# An antibody Fv against Gordonia thioredoxin

The surface that the binder covers on thioredoxin from Gordonia runs from a tryptophan-bearing loop along the helix that follows it, and takes in a neighbouring strand and the N-terminal segment. It offers aromatic rings, exposed backbone at a glycine, and positively charged arginines.

Target sequence: MEIRALTNSAIGEVLRSDKLVLVDFWAGWCGRYTRFAPVLEAFAAAHGEKVDVRTVNADHEAGLVTTYGISSLPTLLLFSGGRVAATVRNPATLSDLEEQLADHL

Starting antibody Fv: VH: QVQLQQPGAELVKPGASVKLSCKASGYTLSISLMNWVKQRPGQGLEWIGNIVTYNGDTHYNEKFKNKATLTVDTSSSTAYMQLSSLTSDDSAVYYCANFTFDGAYWGQGTLVTVSA VL: DIVMTQAAPSVPVTPGESVSISCRSSKSLDDGDVDSYLYWFLQRPGQSPQLLIYRVSNRASGVPDRFSGSGSGTAFTLRISRVEAEDVGVYYCLQFSYPPTTFGAGTKLELK

Predicted structure:
């Protein structure tokens, strides 16, 4: 499924969705991104009907990083009904990500 | 089978802009960080920046942030680099490249010649 | 920015010799992931760069076993045993553990 960028100006509308919203906070970490991106893509492919998957560039969206207290990258926040329902840090595999989010899927 | 397709050459005038394309195709590696690399004749490789091919997030080498603008057309998996205010120092081969966890893929390069 | 230093701009070699090419980073490339994101490329005349070694010591598919990589922290080595004529070209190290991504200046392998 499609993974789209999310900015501070757009987040209010996106979080009003009745779908789950998974927001990946990342930055231009070249190496770590190359390991992580396939995990995120596989999740979007498997769960994109139920979960809206978005990315936030932490180098560009300092307001969102501050608002949600992001202290390490990547950090994924799962939103349900506009509220953070789960936090996942640096998942190693699709299964790891799915297991940490299982109560909400 | 990741393939990165670039046009072979561009001839441009000083002060103009040029927009270089890089079309990515492949089964599972059609998206990721698309890198751009400069190589002047007889010189080494310089990293310009990268872009996430399906969402447009960009990261630049400070040296090139006022020279290069990276964009992507997500519907066609094509990355672009626009070079502005061209000078003879911009005459070079420009590669797109995808550096992955277990590999790397390079386009054939576009030779940009800046000539009065 | 992390500076990647390849101290030798060229290395003359006789076919059949073994050679080592050095690459040093100004900062440790260990980022707490599986390995340092230190890659080696060969660029033959008129060609795009070709991947030889990824993440310090892993040989890319199709690369002969006479190429090997080693190192950690700030010091990395590409070793070529029994150099062949087809191995001539410029060897670059690349790091992308930390932004911005940086290349070494290159080491040209030349036949004597």
């Amino acid at each position: 499924m499609e993974i789209r960028a999310l900015t501070n100006s757009a987040i209010g509308e996106v979080l009003r969705s009745d779908k789950l919203v998974l927001v990946d906070f990342w930055a231009g970490w070249c190496g770590r991104y190359t390991r992580f991106a396939p995990v995120l893509e596989a999740f979007a492919a498997a769960h994109g009907e139920k979960v809206d998957v978005r990315t936030v560039n932490a180098d560009h969206e300092a307001g969102l990083v501050t608002t949600y207290g992001i202290s390490s990258l990547p950090t994924l926040l799962l939103f349900s009904g506009g509220r953070v329902a789960a936090t996942v840090r640096n998942p190693a595999t699709l299964s790891d990500l799915e297991e940490q989010l299982a109560d909400h899927l | 089978q990741v393939q990165l397709q670039q046009p072979g050459a561009e001839l441009v005038k000083p002060g103009a802009s040029v927009k270089l394309s890089c079309k990515a195709s492949g089964y599972t590696l059609s998206i990721s960080l698309m890198n751009w690399v400069k190589q002047r004749p007889g010189q080494g490789l310089e990293w310009i920046g990268n872009i996430v091919t399906y969402n447009g997030d960009t990261h630049y080498n400070e040296k090139f942030k006022n020279k290069a603008t990276l964009t992507v057309d997500t519907s066609s998996s094509t990355a672009y680099m626009q070079l502005s205010s061209l000078t003879s120092d911009d005459s070079a081969v420009y590669y797109c490249a995808n550096f992955t966890f277990d590999g790397a893929y390079w386009g054939q390069g576009t030779l940009v010649t800046v000539s009065a | 920015d992390i500076v990647m230093t390849q101290a030798a701009p060229s290395v003359p070699v006789t076919p059949g010799e073994s050679v080592s090419i050095s690459c040093r980073s100004s900062k440790s490339l260990d980022d707490g992931d599986v390995d340092s994101y230190l890659y080696w490329f060969l660029q033959r005349p008129g060609q795009s760069p070709q991947l030889l070694i990824y993440r310090v010591s892993n040989r890319a598919s199709g690369v002969p076993d006479r190429f090997s990589g080693s190192g950690s922290g700030t010091a990395f080595t590409l070793r070529i045993s029994r150099v062949e004529a087809e191995d001539v070209g410029v060897y670059y190290c690349l790091q992308f553990s930390y932004p911005p991504t940086t290349f070494g200046a290159g080491t040209k392998l030349e036949l004597k």

Residues are numbered sequentially along each chain, without an antibody numbering scheme. All structures and all gains or losses in binding described here come from computation, and none has been checked by experiment. Each variant is made from, and compared with, the working design, the best one so far, which is initially the starting Fv.

(1) Light-chain Phe96Thr is predicted to bind much more weakly. In the working design this CDR-L3 phenylalanine lies against target Cys30 and Gly31, and its backbone hydrogen-bonds to that of Gly31. The variant cannot be placed reliably on the target. Glycine leaves the backbone exposed for a flat ring to cover, and the short, branched threonine probably cannot do the same. Phe96 stays.

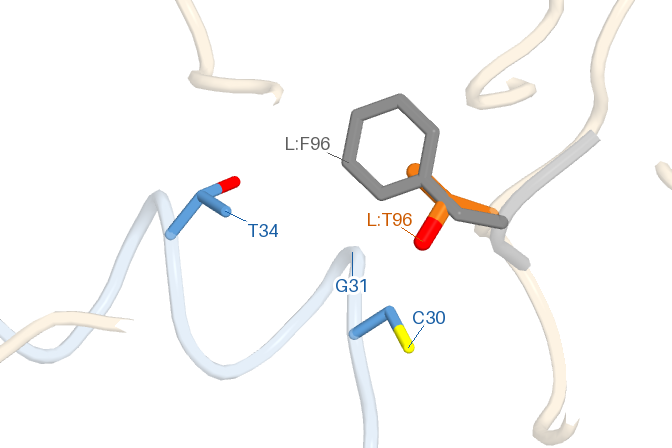
Light-chain Phe96Thr, overlaid on the earlier pose near target Cys30, Gly31 and Thr34, with the old side chain gray, the new one orange and target residues blue. Dashes in these pictures mark polar contacts in a single prediction; the description keeps to bonds found in a majority of the models.

(2) Heavy-chain Val52Leu with light-chain Asp31Asn and Pro99Ile is predicted to be harmful. Before mutation, Val52 rests on target Trp26, Asp31 forms a hydrogen bond involving backbone with target Arg32, and Pro99 lies against target Gly28 and Trp29. No dependable pose emerges afterwards. Extra bulk, lost charge or a less rigid CDR-L3 could each be responsible, and all three mutations are dropped.

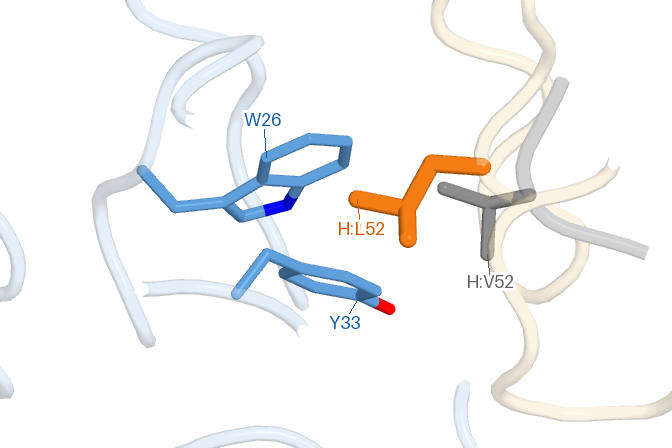
Heavy-chain Val52Leu, overlaid on the earlier pose, with target Trp26 and Tyr33.

(3) With heavy-chain Leu33Met, binding is predicted to be essentially unchanged. The CDR-H1 leucine contacts target Tyr33, whereas methionine contacts target Trp29 and Thr34. Light-chain Asp33 also gains a salt bridge to target Arg32. A flexible hydrophobic side chain of similar size seems to trade one set of contacts for another, and the working design keeps leucine.

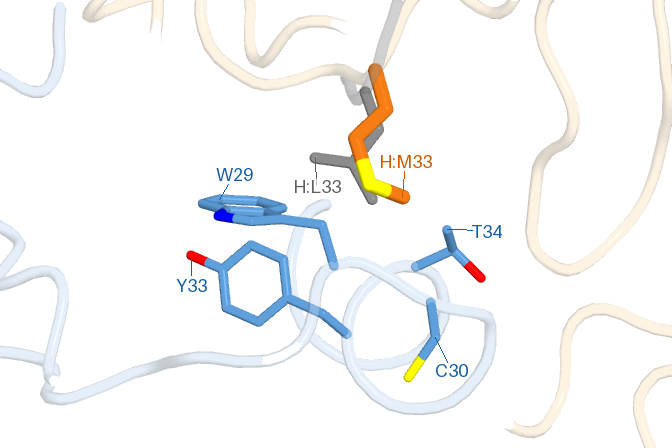
Heavy-chain Leu33Met among target Trp29, Cys30, Tyr33 and Thr34.

(4) Combining heavy-chain Leu33Ser with light-chain Ser97Gly gives much weaker predicted binding. Serine lacks the hydrophobic bulk that Leu33 sets against target Tyr33. Ser97 has no persistent target contact, but glycine could loosen the loop that carries light-chain Phe96. The model finds no clear binding position, the two effects cannot be separated, and neither mutation is kept.

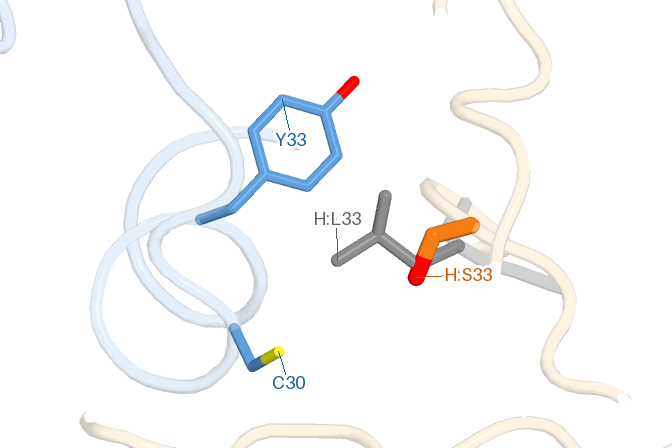
Heavy-chain Leu33Ser, superposed on the earlier pose beside target Cys30 and Tyr33.

(5) The heavy-chain pair Val52Leu and Phe101Leu is predicted to bind more weakly. Val52 contacts target Trp26, and Phe101 in CDR-H3 lies against target Arg35, but the variant's placement is uncertain. An aromatic face suits the long, flat-ended side chain of arginine, so losing the ring may matter, although Leu52 may also contribute. Both are set aside.

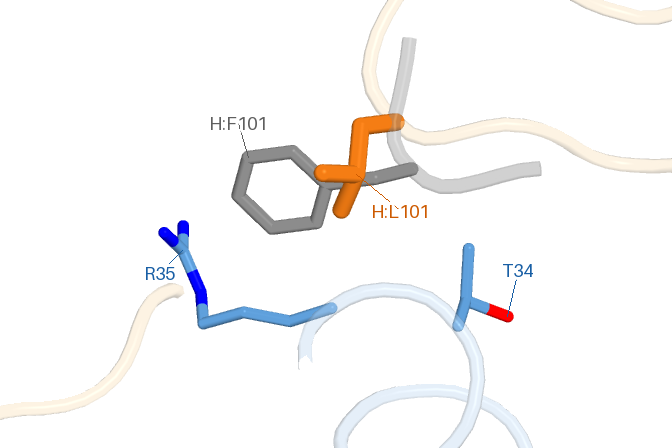
Heavy-chain Phe101Leu with target Thr34 and Arg35.

(6) Weaker binding is predicted for heavy-chain Asn50Val and His59Gln together with light-chain Ser97Trp. His59 only grazes target Asn57, and the other two positions make no lasting target contact. The variant has no well-defined pose, and the old contacts do not explain the loss. The working design is unchanged.

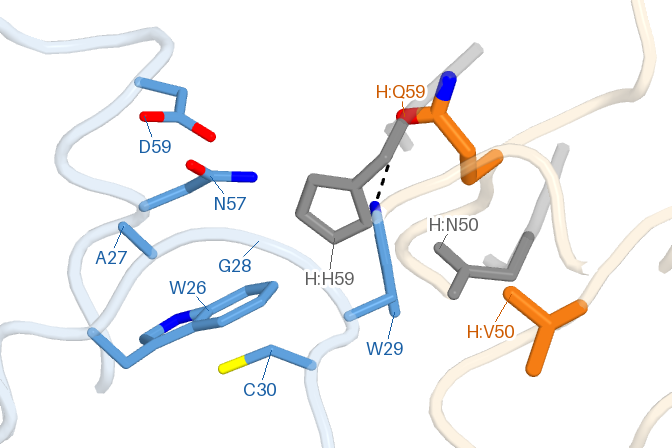
Heavy-chain His59Gln and Asn50Val, with the target stretch from Trp26 to Cys30 and target Asn57 and Asp59.

(7) Heavy-chain Tyr54Trp with light-chain Asp33Arg and Pro99Arg is predicted to be very harmful. Tyr54 lightly touches target Ile3 and Tyr33, Asp33 forms a salt bridge with target Arg35, and Pro99 covers target Gly28 and Trp29. No reliable pose remains. Adding positive charge near an arginine-bearing surface plausibly causes repulsion, though the larger ring at heavy-chain position 54 could share the blame. The variant is discarded.

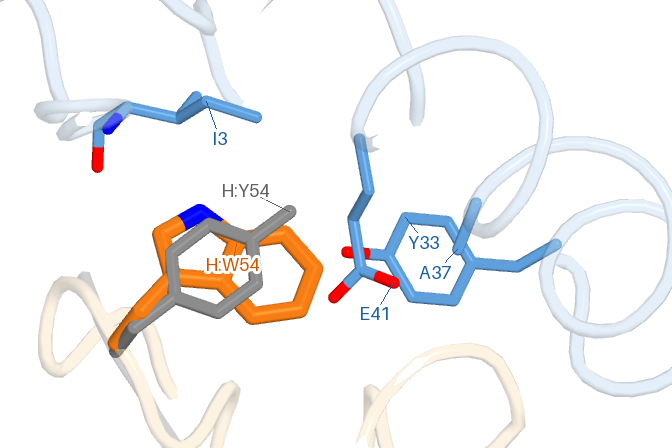
Heavy-chain Tyr54Trp, overlaid on the earlier pose, with target Ile3, Tyr33, Ala37 and Glu41.

(8) A variant carrying heavy-chain Leu33Gly and Phe99Ile and light-chain Pro99Tyr is predicted to bind far more weakly. Glycine removes the side chain that meets target Tyr33, and tyrosine puts a large ring where proline fits against target Gly28 and Trp29. Phe99 has only marginal contact with target Thr34. A gap, crowding or both may be involved, but the new pose is too uncertain to tell. None is retained.

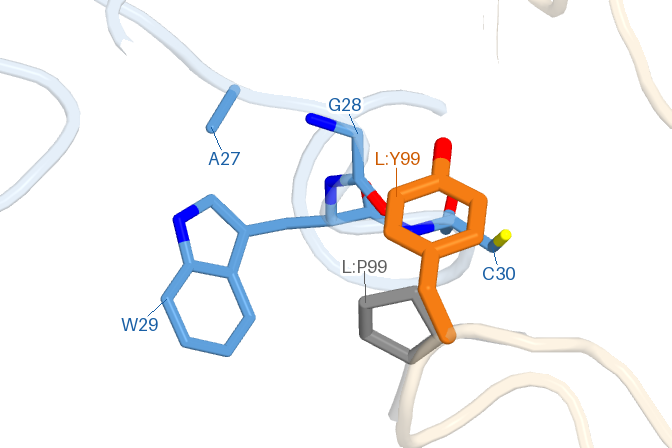
Light-chain Pro99Tyr, superposed on the earlier pose beside target Ala27, Gly28, Trp29 and Cys30.

(9) Heavy-chain Phe99His plus light-chain Asp31Tyr weakens predicted binding. Phe99 just brushes target Thr34, while Asp31 hydrogen-bonds with target Arg32. The variant does not settle into a convincing pose. Like variant 2, it removes a negative charge near that arginine, though neither isolates the effect. Both original residues stay.

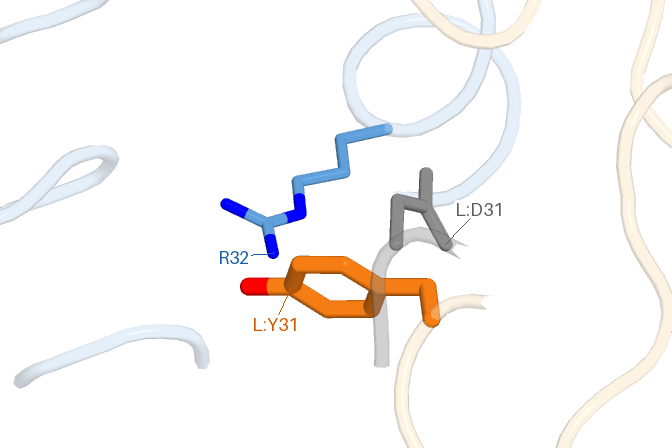
Light-chain Asp31Tyr, overlaid on the earlier pose next to target Arg32.

(10) Together, heavy-chain Tyr54Leu and Phe101Leu and light-chain Tyr37Pro are predicted to be strongly harmful. Tyr37 covers target Gly31 and hydrogen-bonds to its backbone, a bond that proline's side chain cannot form. The ring against target Arg35 also goes, as does Tyr54, with its slight contact with target Ile3 and Tyr33. No trustworthy pose is found. Losing aromatic cover at the start of the target helix is a plausible cause, and the set is rejected.

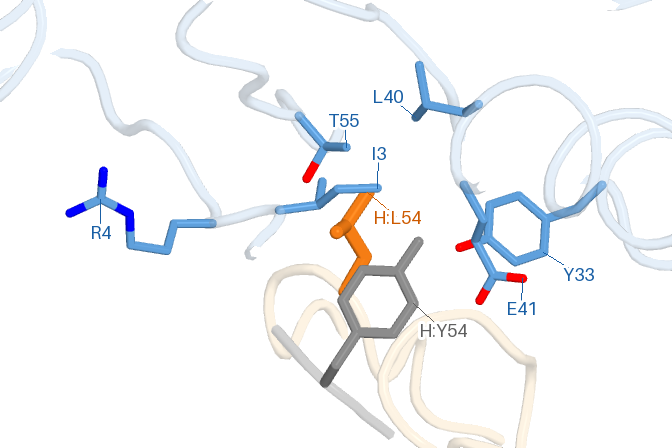
Heavy-chain Tyr54Leu, superposed on the earlier pose among target Ile3, Arg4, Tyr33, Leu40, Glu41 and Thr55.

(11) Heavy-chain Phe101Tyr is predicted to bind more tightly. Tyrosine lies against target Arg35 as phenylalanine does, and light-chain Asp33 gains a salt bridge to target Arg32. That bridge also appears in variant 3 without benefit, so it is not a full explanation. Keeping the ring while adding a polar hydroxyl may suit this charged patch, although no hydrogen bond from the hydroxyl is seen. This variant becomes the working design.

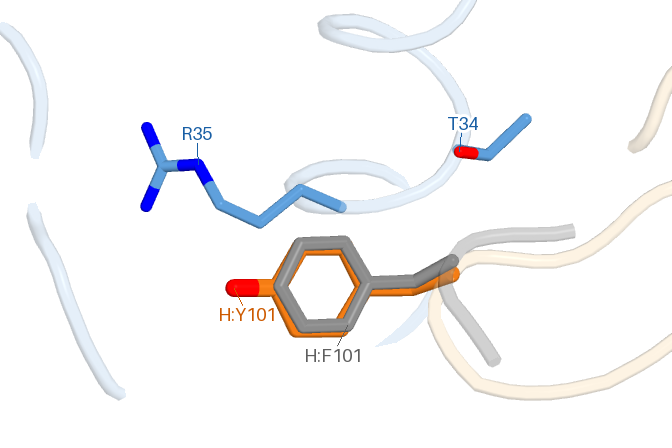
Heavy-chain Phe101Tyr beside target Thr34 and Arg35.

(12) The heavy-chain mutations Ile31Met, Tyr54Val and Asp57Thr are jointly predicted to be helpful. In the updated working design, Ile31 contacts target Ile3, Tyr33 and Ala37. Methionine keeps these contacts, reaches target Glu41 and adds a hydrogen bond through backbone with target Tyr33. Val54 gives up the tyrosine's hydrogen bond to target Thr55 but still rests on that residue and also meets target Arg4. Thr57 preserves the aspartate's hydrogen bond to target Asn57.

Elsewhere, heavy-chain Leu33 gains contact with target Cys30 and heavy-chain Tyr101 with target Thr34, while heavy-chain Asn55 leaves target Ala5. A smaller residue at position 54 and a more flexible one at 31 may let the heavy chain seat more closely, but no single mutation can be credited. All three are carried forward.

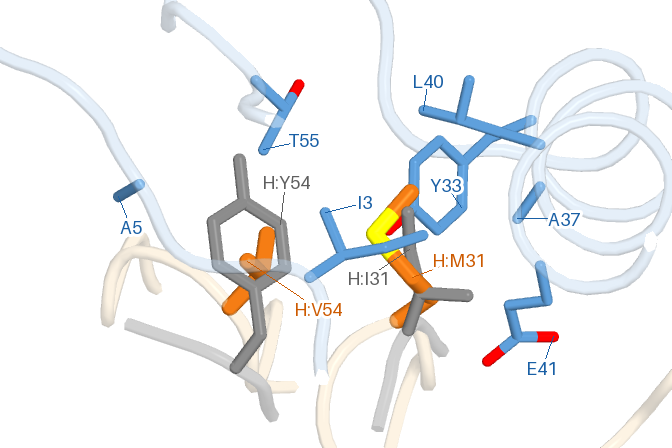
Heavy-chain Ile31Met and Tyr54Val with target Ile3, Ala5, Tyr33, Ala37, Leu40, Glu41 and Thr55.

(13) Much weaker binding is predicted when heavy-chain Leu33Phe is combined with light-chain Asp35Gly and Ser97Met. Leu33 now nestles among target Trp29, Cys30 and Tyr33, where a rigid ring may not fit. Asp35 and Ser97 only skim target Arg35 and Cys30, respectively, though removing the aspartate could reduce electrostatic attraction. With no reliable pose the cause stays open, and the mutations are dropped.

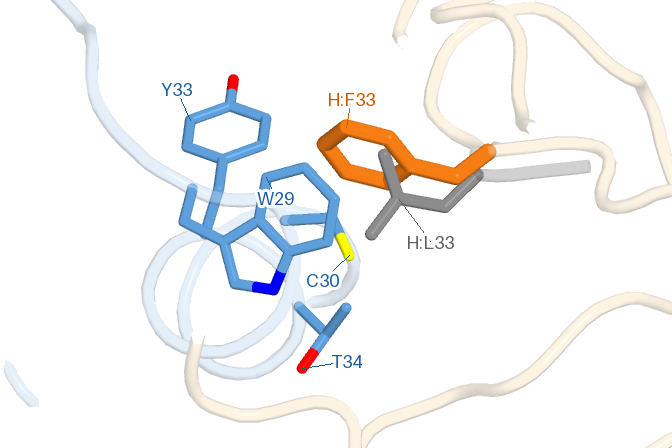
Heavy-chain Leu33Phe amid target Trp29, Cys30, Tyr33 and Thr34.

(14) Heavy-chain Ser32Ala with light-chain Val34Gln is predicted to bind more tightly. Alanine, like serine, only grazes target Tyr33, and neither valine nor glutamine contacts the target consistently. The contacts do not account for the gain, which might arise from the shape of CDR-H1 or CDR-L1. Both mutations join the working design.

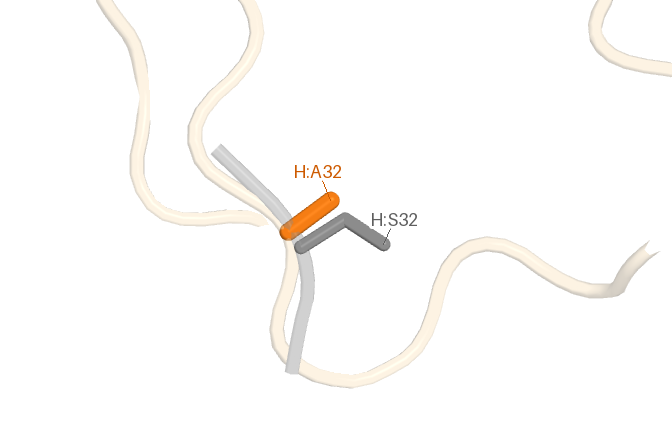
Heavy-chain Ser32Ala, with no target residue near enough to be drawn.

(15) The pairing of heavy-chain Val52Ala and light-chain Gly32Pro is predicted to be harmful. Position 52 contacts target Trp29 before and after, and light-chain position 32 stays clear of the target. Heavy-chain Thr57 gains contact with target Trp29. At target Arg32, light-chain Gln34 gains a contact and light-chain Asp31 exchanges packing for a salt bridge. However, heavy-chain Val54 loses target Arg4 and heavy-chain Tyr101 loses target Thr34. Thinner cover of the tryptophan or a stiffened CDR-L1 may outweigh the gains, and neither mutation is kept.

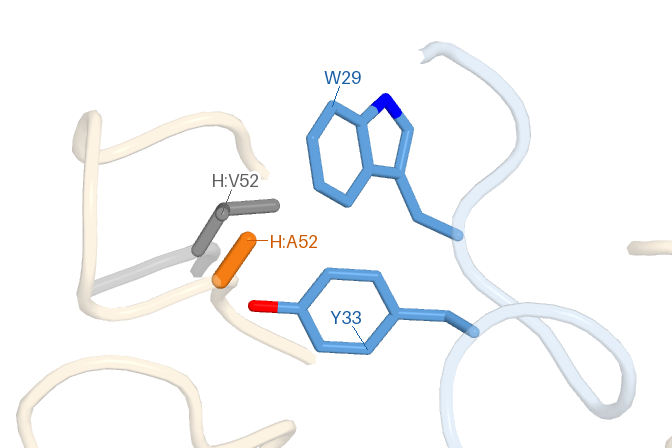
Heavy-chain Val52Ala near target Trp29 and Tyr33.

(16) Heavy-chain Val54Trp is predicted to bind much more weakly. Valine fits against target Ile3, Arg4 and Thr55. Tryptophan keeps the Ile3 and Thr55 contacts and hydrogen-bonds to target Tyr33, but loses Arg4. Heavy-chain Met31 loses both its packing and its hydrogen bond with target Tyr33, and heavy-chain Thr57 loses its bond to target Asn57. The large ring appears to gain its own bond by displacing its neighbours, so valine stays.

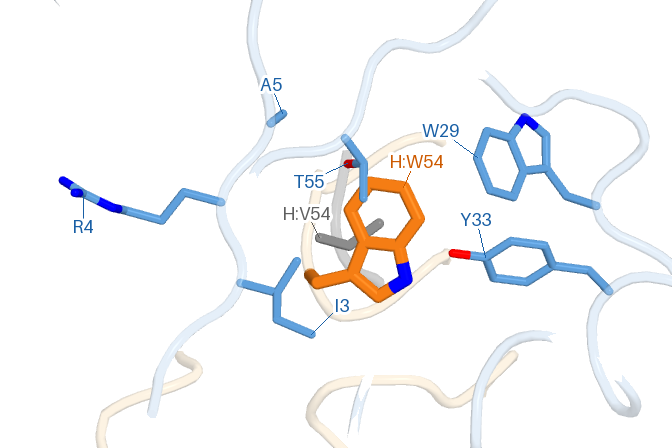
Heavy-chain Val54Trp with target Ile3, Arg4, Ala5, Trp29, Tyr33 and Thr55.

The best design overall is variant 14, which carries heavy-chain Ile31Met, Ser32Ala, Tyr54Val, Asp57Thr and Phe101Tyr and light-chain Val34Gln. It is predicted to bind much more tightly than the starting Fv, and its interface is modelled with moderate confidence.

Final sequence: VH: QVQLQQPGAELVKPGASVKLSCKASGYTLSMALMNWVKQRPGQGLEWIGNIVTVNGTTHYNEKFKNKATLTVDTSSSTAYMQLSSLTSDDSAVYYCANFTYDGAYWGQGTLVTVSA VL: DIVMTQAAPSVPVTPGESVSISCRSSKSLDDGDQDSYLYWFLQRPGQSPQLLIYRVSNRASGVPDRFSGSGSGTAFTLRISRVEAEDVGVYYCLQFSYPPTTFGAGTKLELK

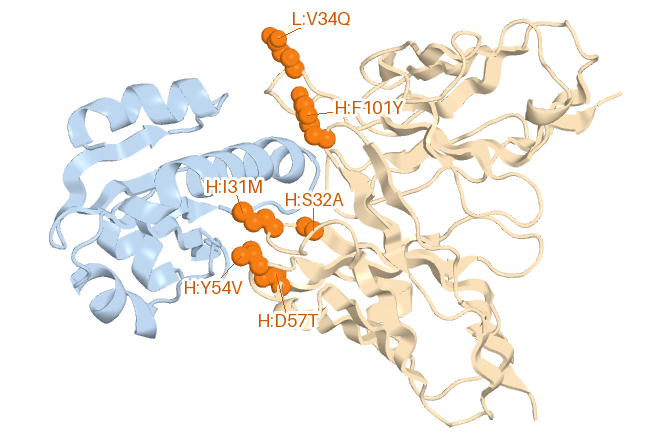
The final complex, with the target pale blue, the binder pale orange and side chains that differ from the start as orange spheres.

Around target Gly31 and Cys30, the predictions favor aromatic rings at light-chain positions 96 and 37, with their hydrogen bonds to the glycine backbone, and a compact proline at light-chain 99. For target Arg32 and Arg35 they favor tyrosine at heavy-chain 101 and the light-chain aspartates 31, 33 and 35, the last two forming salt bridges in the final model.

Across target Trp29, Tyr33 and Ile3, they favor aliphatic side chains of modest size on the heavy chain: methionine at 31, leucine or methionine at 33, and valine at 52 and 54. Heavy-chain His59 adds cover on target Trp29, while heavy-chain Ser30 and Thr57 hydrogen-bond to target Glu41 and Asn57.

The clearest changes to avoid, each tested alone, are threonine at light-chain 96 and tryptophan at heavy-chain 54. Evidence from combined mutations argues more tentatively against very small or aromatic residues at heavy-chain 33, loss of the ring at heavy-chain 101, and removal or reversal of the negative charge in CDR-L1.